# Nanobody design against a RelE/ParE family toxin

The target was a type II toxin-antitoxin system RelE/ParE family toxin from Gemmataceae.

Target sequence: MAPERTIHKSEVATADLTELADHFLERAGPAVALRFLDAAEHAFEQLVAMPRIGAVLGLDELPYEDIRRWQIDGFGRLMILYREVADGVEVIRVLHAARDIPAVLRTVPA

Starting nanobody, numbered sequentially: QVQLQESGGGLVQAGGSLRLSCTYSGQISSILGLGWFRQAPGKERETVATIVTSDGSTQYADAVKGRFTISRDNAKDTVYLEMNSLKPEDTAVYYCASLVLISGNRAEFNWGQGTQVTVSS

Backbone model:
């Protein structure tokens, strides 16, 4: 009996999380870094429970029309880019909302 | 604040049908999504079906696809779960839940009290 709802993180998304956690550790200390990791985990749990809750990005120029965004509680400048997949969700990136999203997505393998 | 009230549970024979209802009230504009979840004895609670308020998108667990339908009646502030072709494996407490925006970037699940569905063979 396999759980059919899984959070999949791309290699780039895993690197994003590590880089953000290191950033918060260096700039704000271990308490903030741990809070970020906990908040990210809770956001992933929300997405697994309701995969279509995030707003569709609406990128008309790319084959990424099914990519959605979601926020991390308490870290409102960060967003999760993800898509629904057959057995859950795939986290594509975790990044600052000011980034050039189309440019960032072109660097992620399809 | 959002209040949820489930109804429609009961005992039904395998192959039968039930319709669950969940009426929501309060700060309805804060609801981002609605859904039905279930928990069988000794198991973790699992997603059954969800509907997103912004675009009406639905999603179903594989185990219920083709048999269950989630729908929403905005005039009655009610979300439904139509359950057909019920199996003993569907026996569980069914919970209505809403994902509610609490502050600008914080969302939280709000849960109903649950309604028992028992499917006998």
């Amino acid at each position: 009996m396999a759980p059919e709802r899984t959070i999949h993180k791309s290699e780039v998304a895993t690197a994003d999380l590590t880089e953000l956690a290191d950033h918060f550790l260096e700039r704000a200390g271990p308490a903030v870094a741990l809070r970020f990791l906990d908040a990210a985990e809770h956001a992933f749990e929300q997405l697994v429970a309701m995969p279509r809750i995030g707003a569709v990005l609406g990128l008309d120029e790319l084959p990424y029309e099914d990519i959605r965004r979601w926020q991390i509680d308490g870290f409102g400048r960060l967003m999760i880019l993800y898509r629904e997949v057959a057995d859950g969700v795939e986290v594509i990136r975790v990044l600052h909302a000011a980034r050039d999203i189309p440019a960032v997505l072109r660097t992620v393998p399809a | 604040q959002v209040q949820l009230q489930e109804s429609g549970g009961g005992l039904v024979q395998a192959g039968g049908s039930l319709r669950l209802s969940c009426t929501y009230s309060g700060q309805i504009s804060s609801i981002l999504g609605l859904g039905w979840f279930r928990q069988a004895p000794g198991k973790e609670r699992e997603t059954v079906a969800t509907i997103v308020t912004s675009d009406g998108s639905t999603q179903y667990a594989d185990a219920v696809k083709g048999r269950f339908t989630i729908s929403r009646d905005n005039a009655k502030d009610t979300v439904y779960l139509e359950m057909n072709s019920l199996k003993p494996e569907d026996t569980a407490v069914y919970y209505c839940a809403s994902l509610v925006l609490i502050s600008g970037n914080r969302a939280e699940f709000n849960w109903g009290q649950g309604t028992q569905v028992t499917v006998s063979s």

All structures and outcomes here were predicted by computation, and none was measured in an experiment.

## T50I/R106T

In the starting binder, the first reference, T50 in CDR2 lay against target M50, and R106 in CDR3 formed a salt bridge with target D73. Predicted binding after T50I/R106T was worse than that of the reference. The variant had no reliable pose, and either the added bulk or the lost charge could have been responsible.

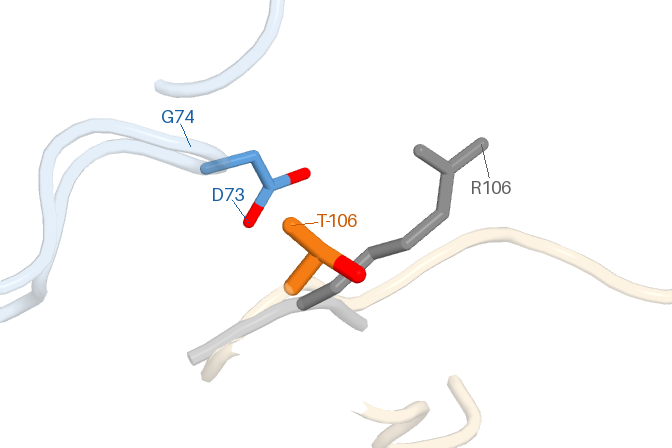
R106T near target D73 and G74, with the old side chain gray, the new one orange and target residues blue. Throughout, dashed lines are the polar contacts of just the one model drawn; the description keeps to bonds found in a majority of the models.

## T50G/R106S

The same binder positions, facing target M50 and D73, received smaller residues. With T50G/R106S applied, modelled binding was reduced, and the binder could not be placed with confidence. Glycine may have given up packing against target M50, but the accompanying loss of arginine again left the cause unresolved.

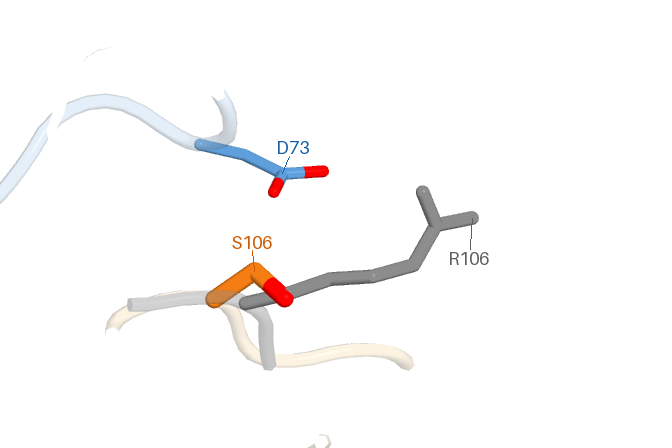
R106S beside target D73.

## L34N/L99T

Binder L34 in CDR1 grazed target M50, while L99 in CDR3 rested on target M50, I53 and W70. The L34N/L99T variant was a weaker predicted hit than the reference. No dependable complex emerged. Small, polar threonine probably covered this hydrophobic patch poorly, though asparagine could also have disturbed the binder's own packing.

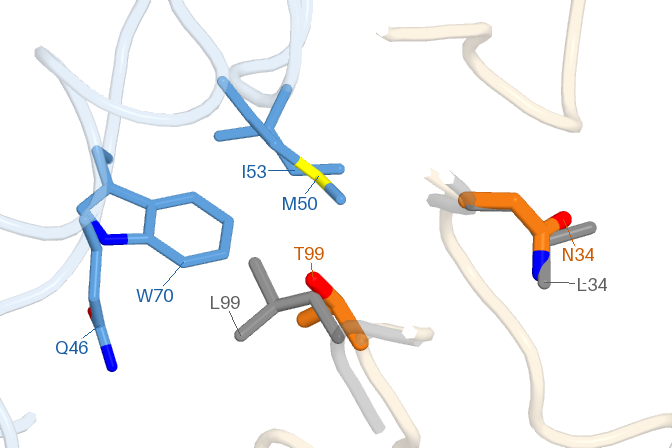
L99T and L34N, overlaid on the reference pose, with target Q46, M50, I53 and W70.

## N105L

N105L replaced a CDR3 asparagine that sat against target G76. The swap was predicted to hurt binding and left the pose uncertain. A target glycine offers mostly backbone, which may have suited a polar amide better than a hydrocarbon side chain.

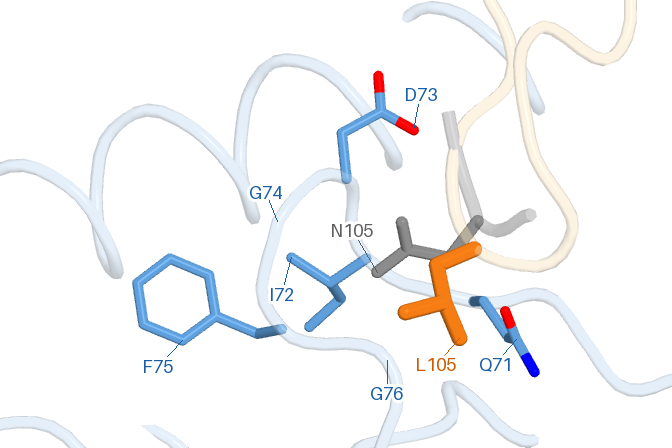
N105L beside the target stretch from Q71 to G76.

## S57R

Binder S57 in CDR2 leaned on target R52. Computed binding after S57R was worse than that of the reference. There was no trustworthy pose to inspect, but a long, positive side chain next to a target arginine plausibly brought repulsion and crowding.

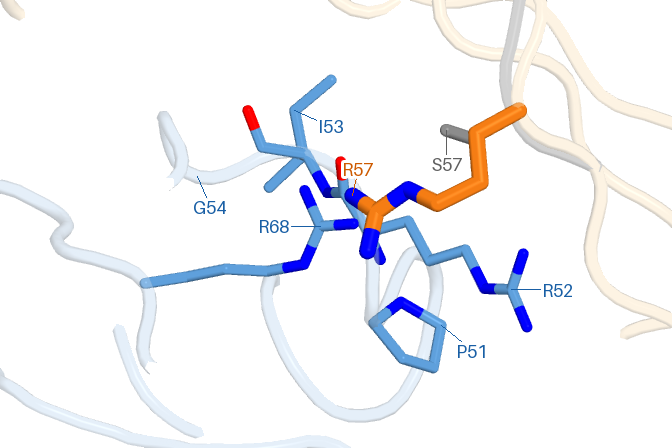
S57R, overlaid on the reference pose, near target P51, R52, I53 and R68.

## G33K/T50I

Binder G33 in CDR1 lightly contacted target M50 and I53, and binder T50 rested on the same methionine. With G33K/T50I applied, binding was expected to fall. The binder's placement became unclear, perhaps because lysine found no room. T50I had now appeared in two losing variants, though never alone.

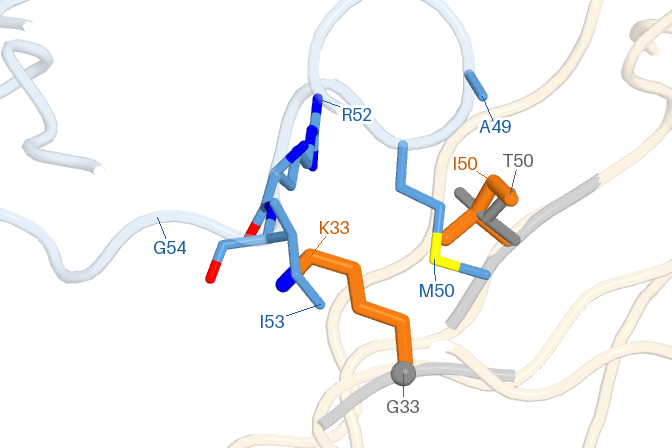
G33K and T50I, overlaid on the reference pose, near target M50, R52 and I53.

## G104F/N105L

In CDR3, G104 brushed target Q71 and N105 met target G76. The binder with G104F/N105L was modelled as a weaker hit than the reference, with no settled pose. N105L had already been unfavorable by itself, so the result showed only that phenylalanine did not rescue it.

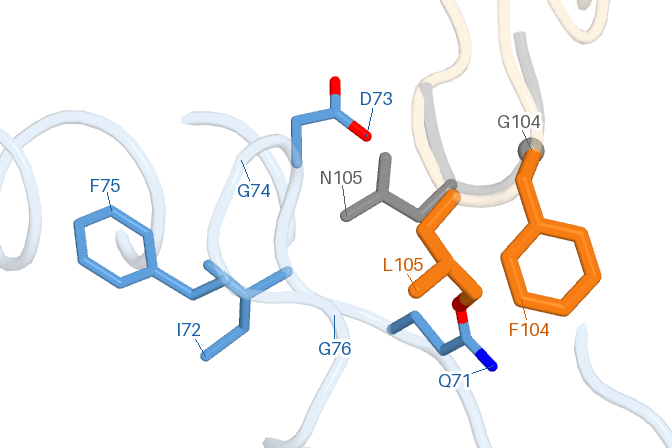
N105L and G104F along target residues Q71 to G76.

## L101F/A107T

L101F/A107T also concerned CDR3. Binder L101 had no consistent target contact, while A107 lay on target W70 and hydrogen-bonded through its backbone to target Q46. The pair was predicted to help binding and became the reference.

Binder T107 stayed against target W70 and made both backbone and side-chain hydrogen bonds to target Q46 and D73. Binder F101 only skimmed target Q71, and binder R106 lost its salt bridge to target D73. The threonine's polar network probably outweighed that loss, although neither swap was tested separately.

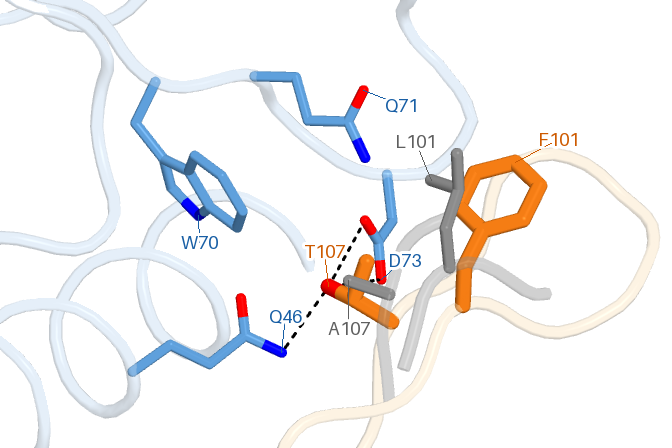
A107T and L101F with target Q46, W70, Q71 and D73.

## G35L

Binder G35 in CDR1 made marginal contact with target M50. Predicted binding after G35L was worse than that of the new reference. No convincing pose was found. Leucine probably needed space that glycine had left free near the target methionine.

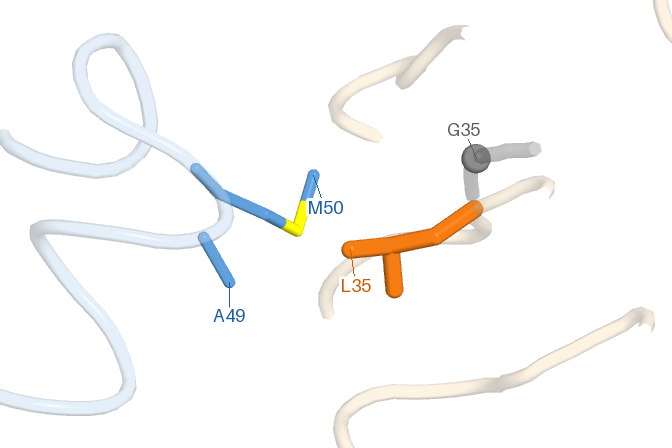
G35L near target A49 and M50.

## T107P/F109I

Binder T107 hydrogen-bonded to target Q46 and D73, and binder F109 in CDR3 covered target Q46, A49 and M50. With T107P/F109I applied, computed binding was sharply reduced and the pose unresolved. Proline lacks both a hydroxyl and a backbone NH, and isoleucine lacks a broad aromatic face, so either swap could have damaged the interface.

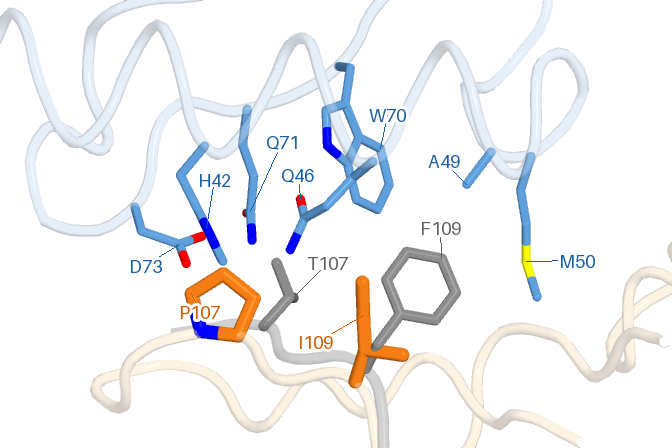
T107P and F109I, overlaid on the reference pose, near target Q46, A49, M50, W70 and D73.

## G35D/F101Y

Binder G35 and F101 had only glancing contacts, with target M50 and Q71 respectively. The G35D/F101Y variant was a far weaker predicted hit than the reference and could not be reliably positioned. Crowding a charge against methionine seemed the likelier cause, but a cost from tyrosine could not be excluded.

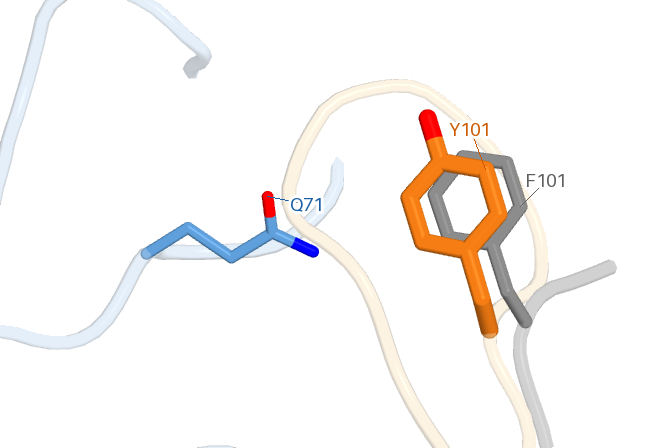
F101Y, overlaid on the reference pose, beside target Q71.

## L32G/T50S

L32G/T50S trimmed binder L32 in CDR1, which lay against target I53, and binder T50, which met target M50. The pair was expected to hurt binding. No clear pose remained, and the loss of nonpolar surface at either position may have loosened the fit.

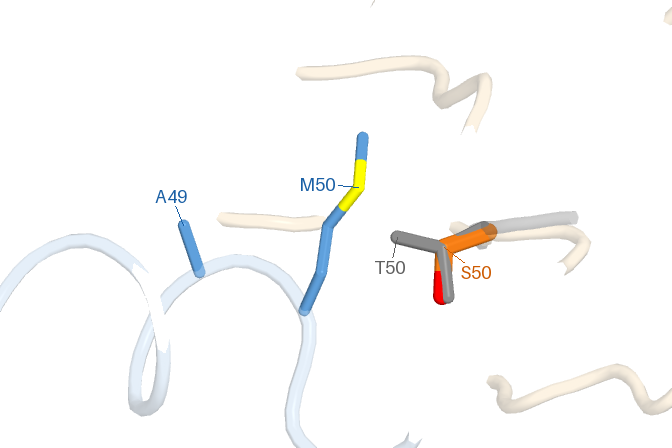
T50S near target A49 and M50.

## T107K

Binder T107 sat on target W70, with its hydroxyl bonded to target Q46 and D73. Modelled binding after T107K was better than that of the reference, and the swap was carried forward.

The lysine kept the packing and backbone hydrogen bonds, and its backbone also bonded to target H42. Its side chain formed a salt bridge with target D73 and a hydrogen bond to the backbone of target Q71. Lysine likely suited this site because its carbon chain could lie along the tryptophan while its charged tip reached the acid.

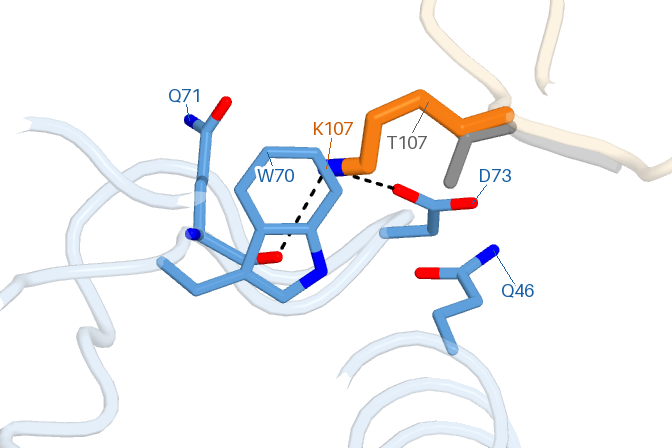
T107K with target Q46, W70, Q71 and D73.

## K107M

Binder K107 now ran along target W70 to reach target Q71 and D73. With K107M applied, predicted binding was greatly reduced, and no credible pose survived. Methionine has similar length but lacks the charged amine, which suggested that a long side chain paid off here only if it satisfied those polar partners.

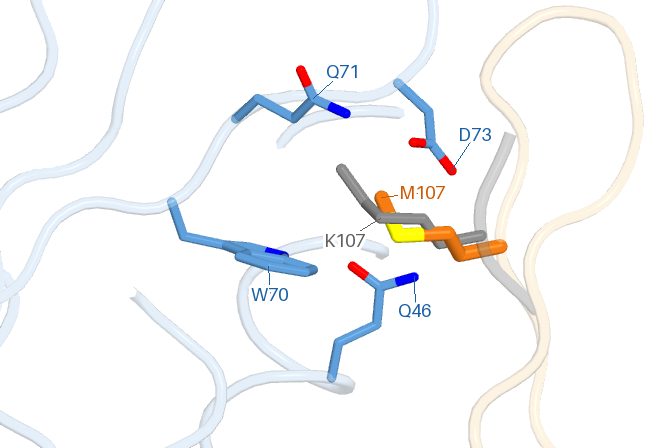
K107M with target Q46, W70, Q71 and D73.

## G104D

In the current reference, binder G104 had no persistent contact with the target. The binder with G104D was predicted to be a comparable hit, and the swap was not kept. Aspartate found no lasting partner either, presumably leaving its charge in solvent.

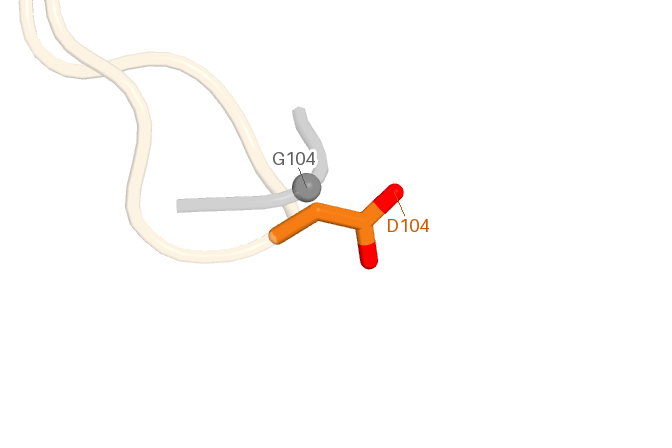
G104D, with no target residue close enough to be drawn.

## L32Q

L32Q replaced a binder leucine that by now only grazed target I53 and W70. The swap was computed to hurt binding. Glutamine retained a faint contact with target I53 alone, suggesting that even the edge of this patch preferred a hydrophobic partner.

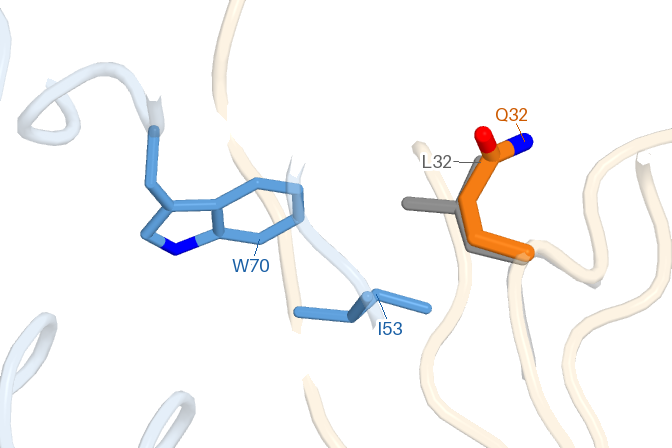
L32Q near target I53 and W70.

## S57D/Q59F

In CDR2, S57 lightly touched target R52, and Q59 rested on target P51 and R52. Predicted binding after S57D/Q59F was better than that of the reference, and both swaps were kept.

Binder D57 pressed against target R52 and formed salt bridges with it and target R68. Binder F59 spread across target R5, P51, R52 and E84. Charge complementarity would fit both this gain and the loss with S57R, but the ring's wider packing could also have contributed.

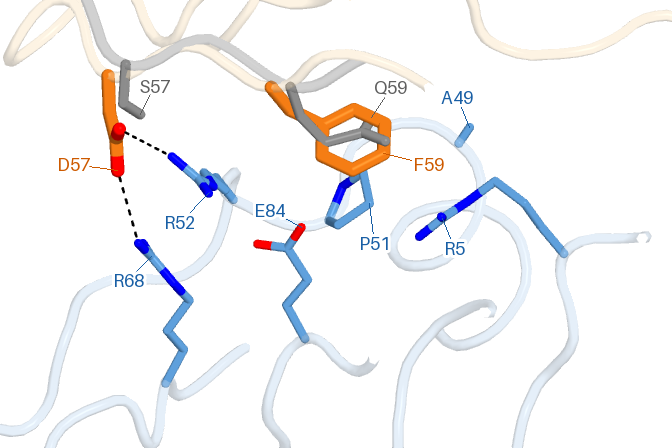
Q59F and S57D with target R5, P51, R52, R68 and E84.

## G33W/L34V

Binder G33 sat at the fringe of target M50 and I53, and binder L34 just reached the same methionine. With G33W/L34V applied, modelled binding fell steeply, so the reference stood. The variant had no dependable pose. Tryptophan probably overcrowded the site, as lysine may have earlier, although valine's part was unknown.

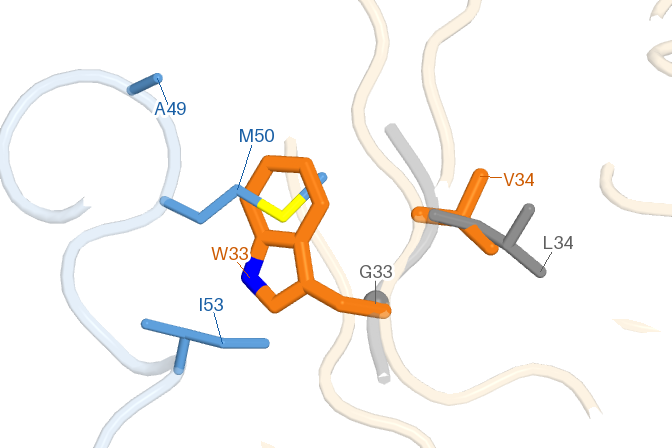
G33W and L34V, overlaid on the reference pose, near target A49, M50 and I53.

## S57D/Q59F/L101F/A107K

The best design overall carried S57D/Q59F/L101F/A107K. Its predicted binding was far better than that of the starting nanobody, and its interface was modelled with moderate confidence.

Final sequence: QVQLQESGGGLVQAGGSLRLSCTYSGQISSILGLGWFRQAPGKERETVATIVTSDGDTFYADAVKGRFTISRDNAKDTVYLEMNSLKPEDTAVYYCASLVFISGNRKEFNWGQGTQVTVSS

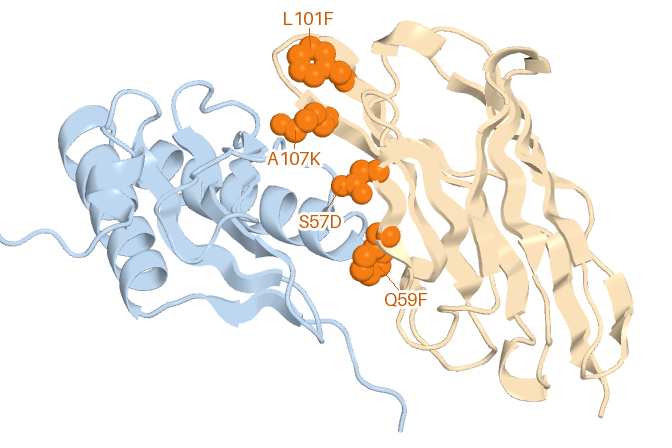
The whole final complex, with the target pale blue, the binder pale orange and side chains that differ from the start as orange spheres.

## What the predictions favored

The predictions favored largely hydrophobic cover for target A49, M50, I53 and W70, supplied by binder F37, T50, V52, L99 and F109, with leucine preferred at nearby position 32. Hydrogen bonds from binder T47 to the backbone of target A49, and from the backbone of binder T58 to target R52, accompanied this packing.

Around that patch, they favored complementary charges. Lysine did best at binder position 107, lying on target W70 and pairing with target D73. Aspartate at binder position 57, facing target R52 and R68, was favored together with phenylalanine at 59. Binder F101 was carried along without evidence of its own benefit.

Single swaps argued against arginine at binder position 57, methionine at 107, glutamine at 32 and leucine at 35 or 105. Paired swaps suggested, less firmly, keeping glycine at 33, avoiding proline at 107, and leaving binder L34, T50, L99, R106 and F109 unchanged.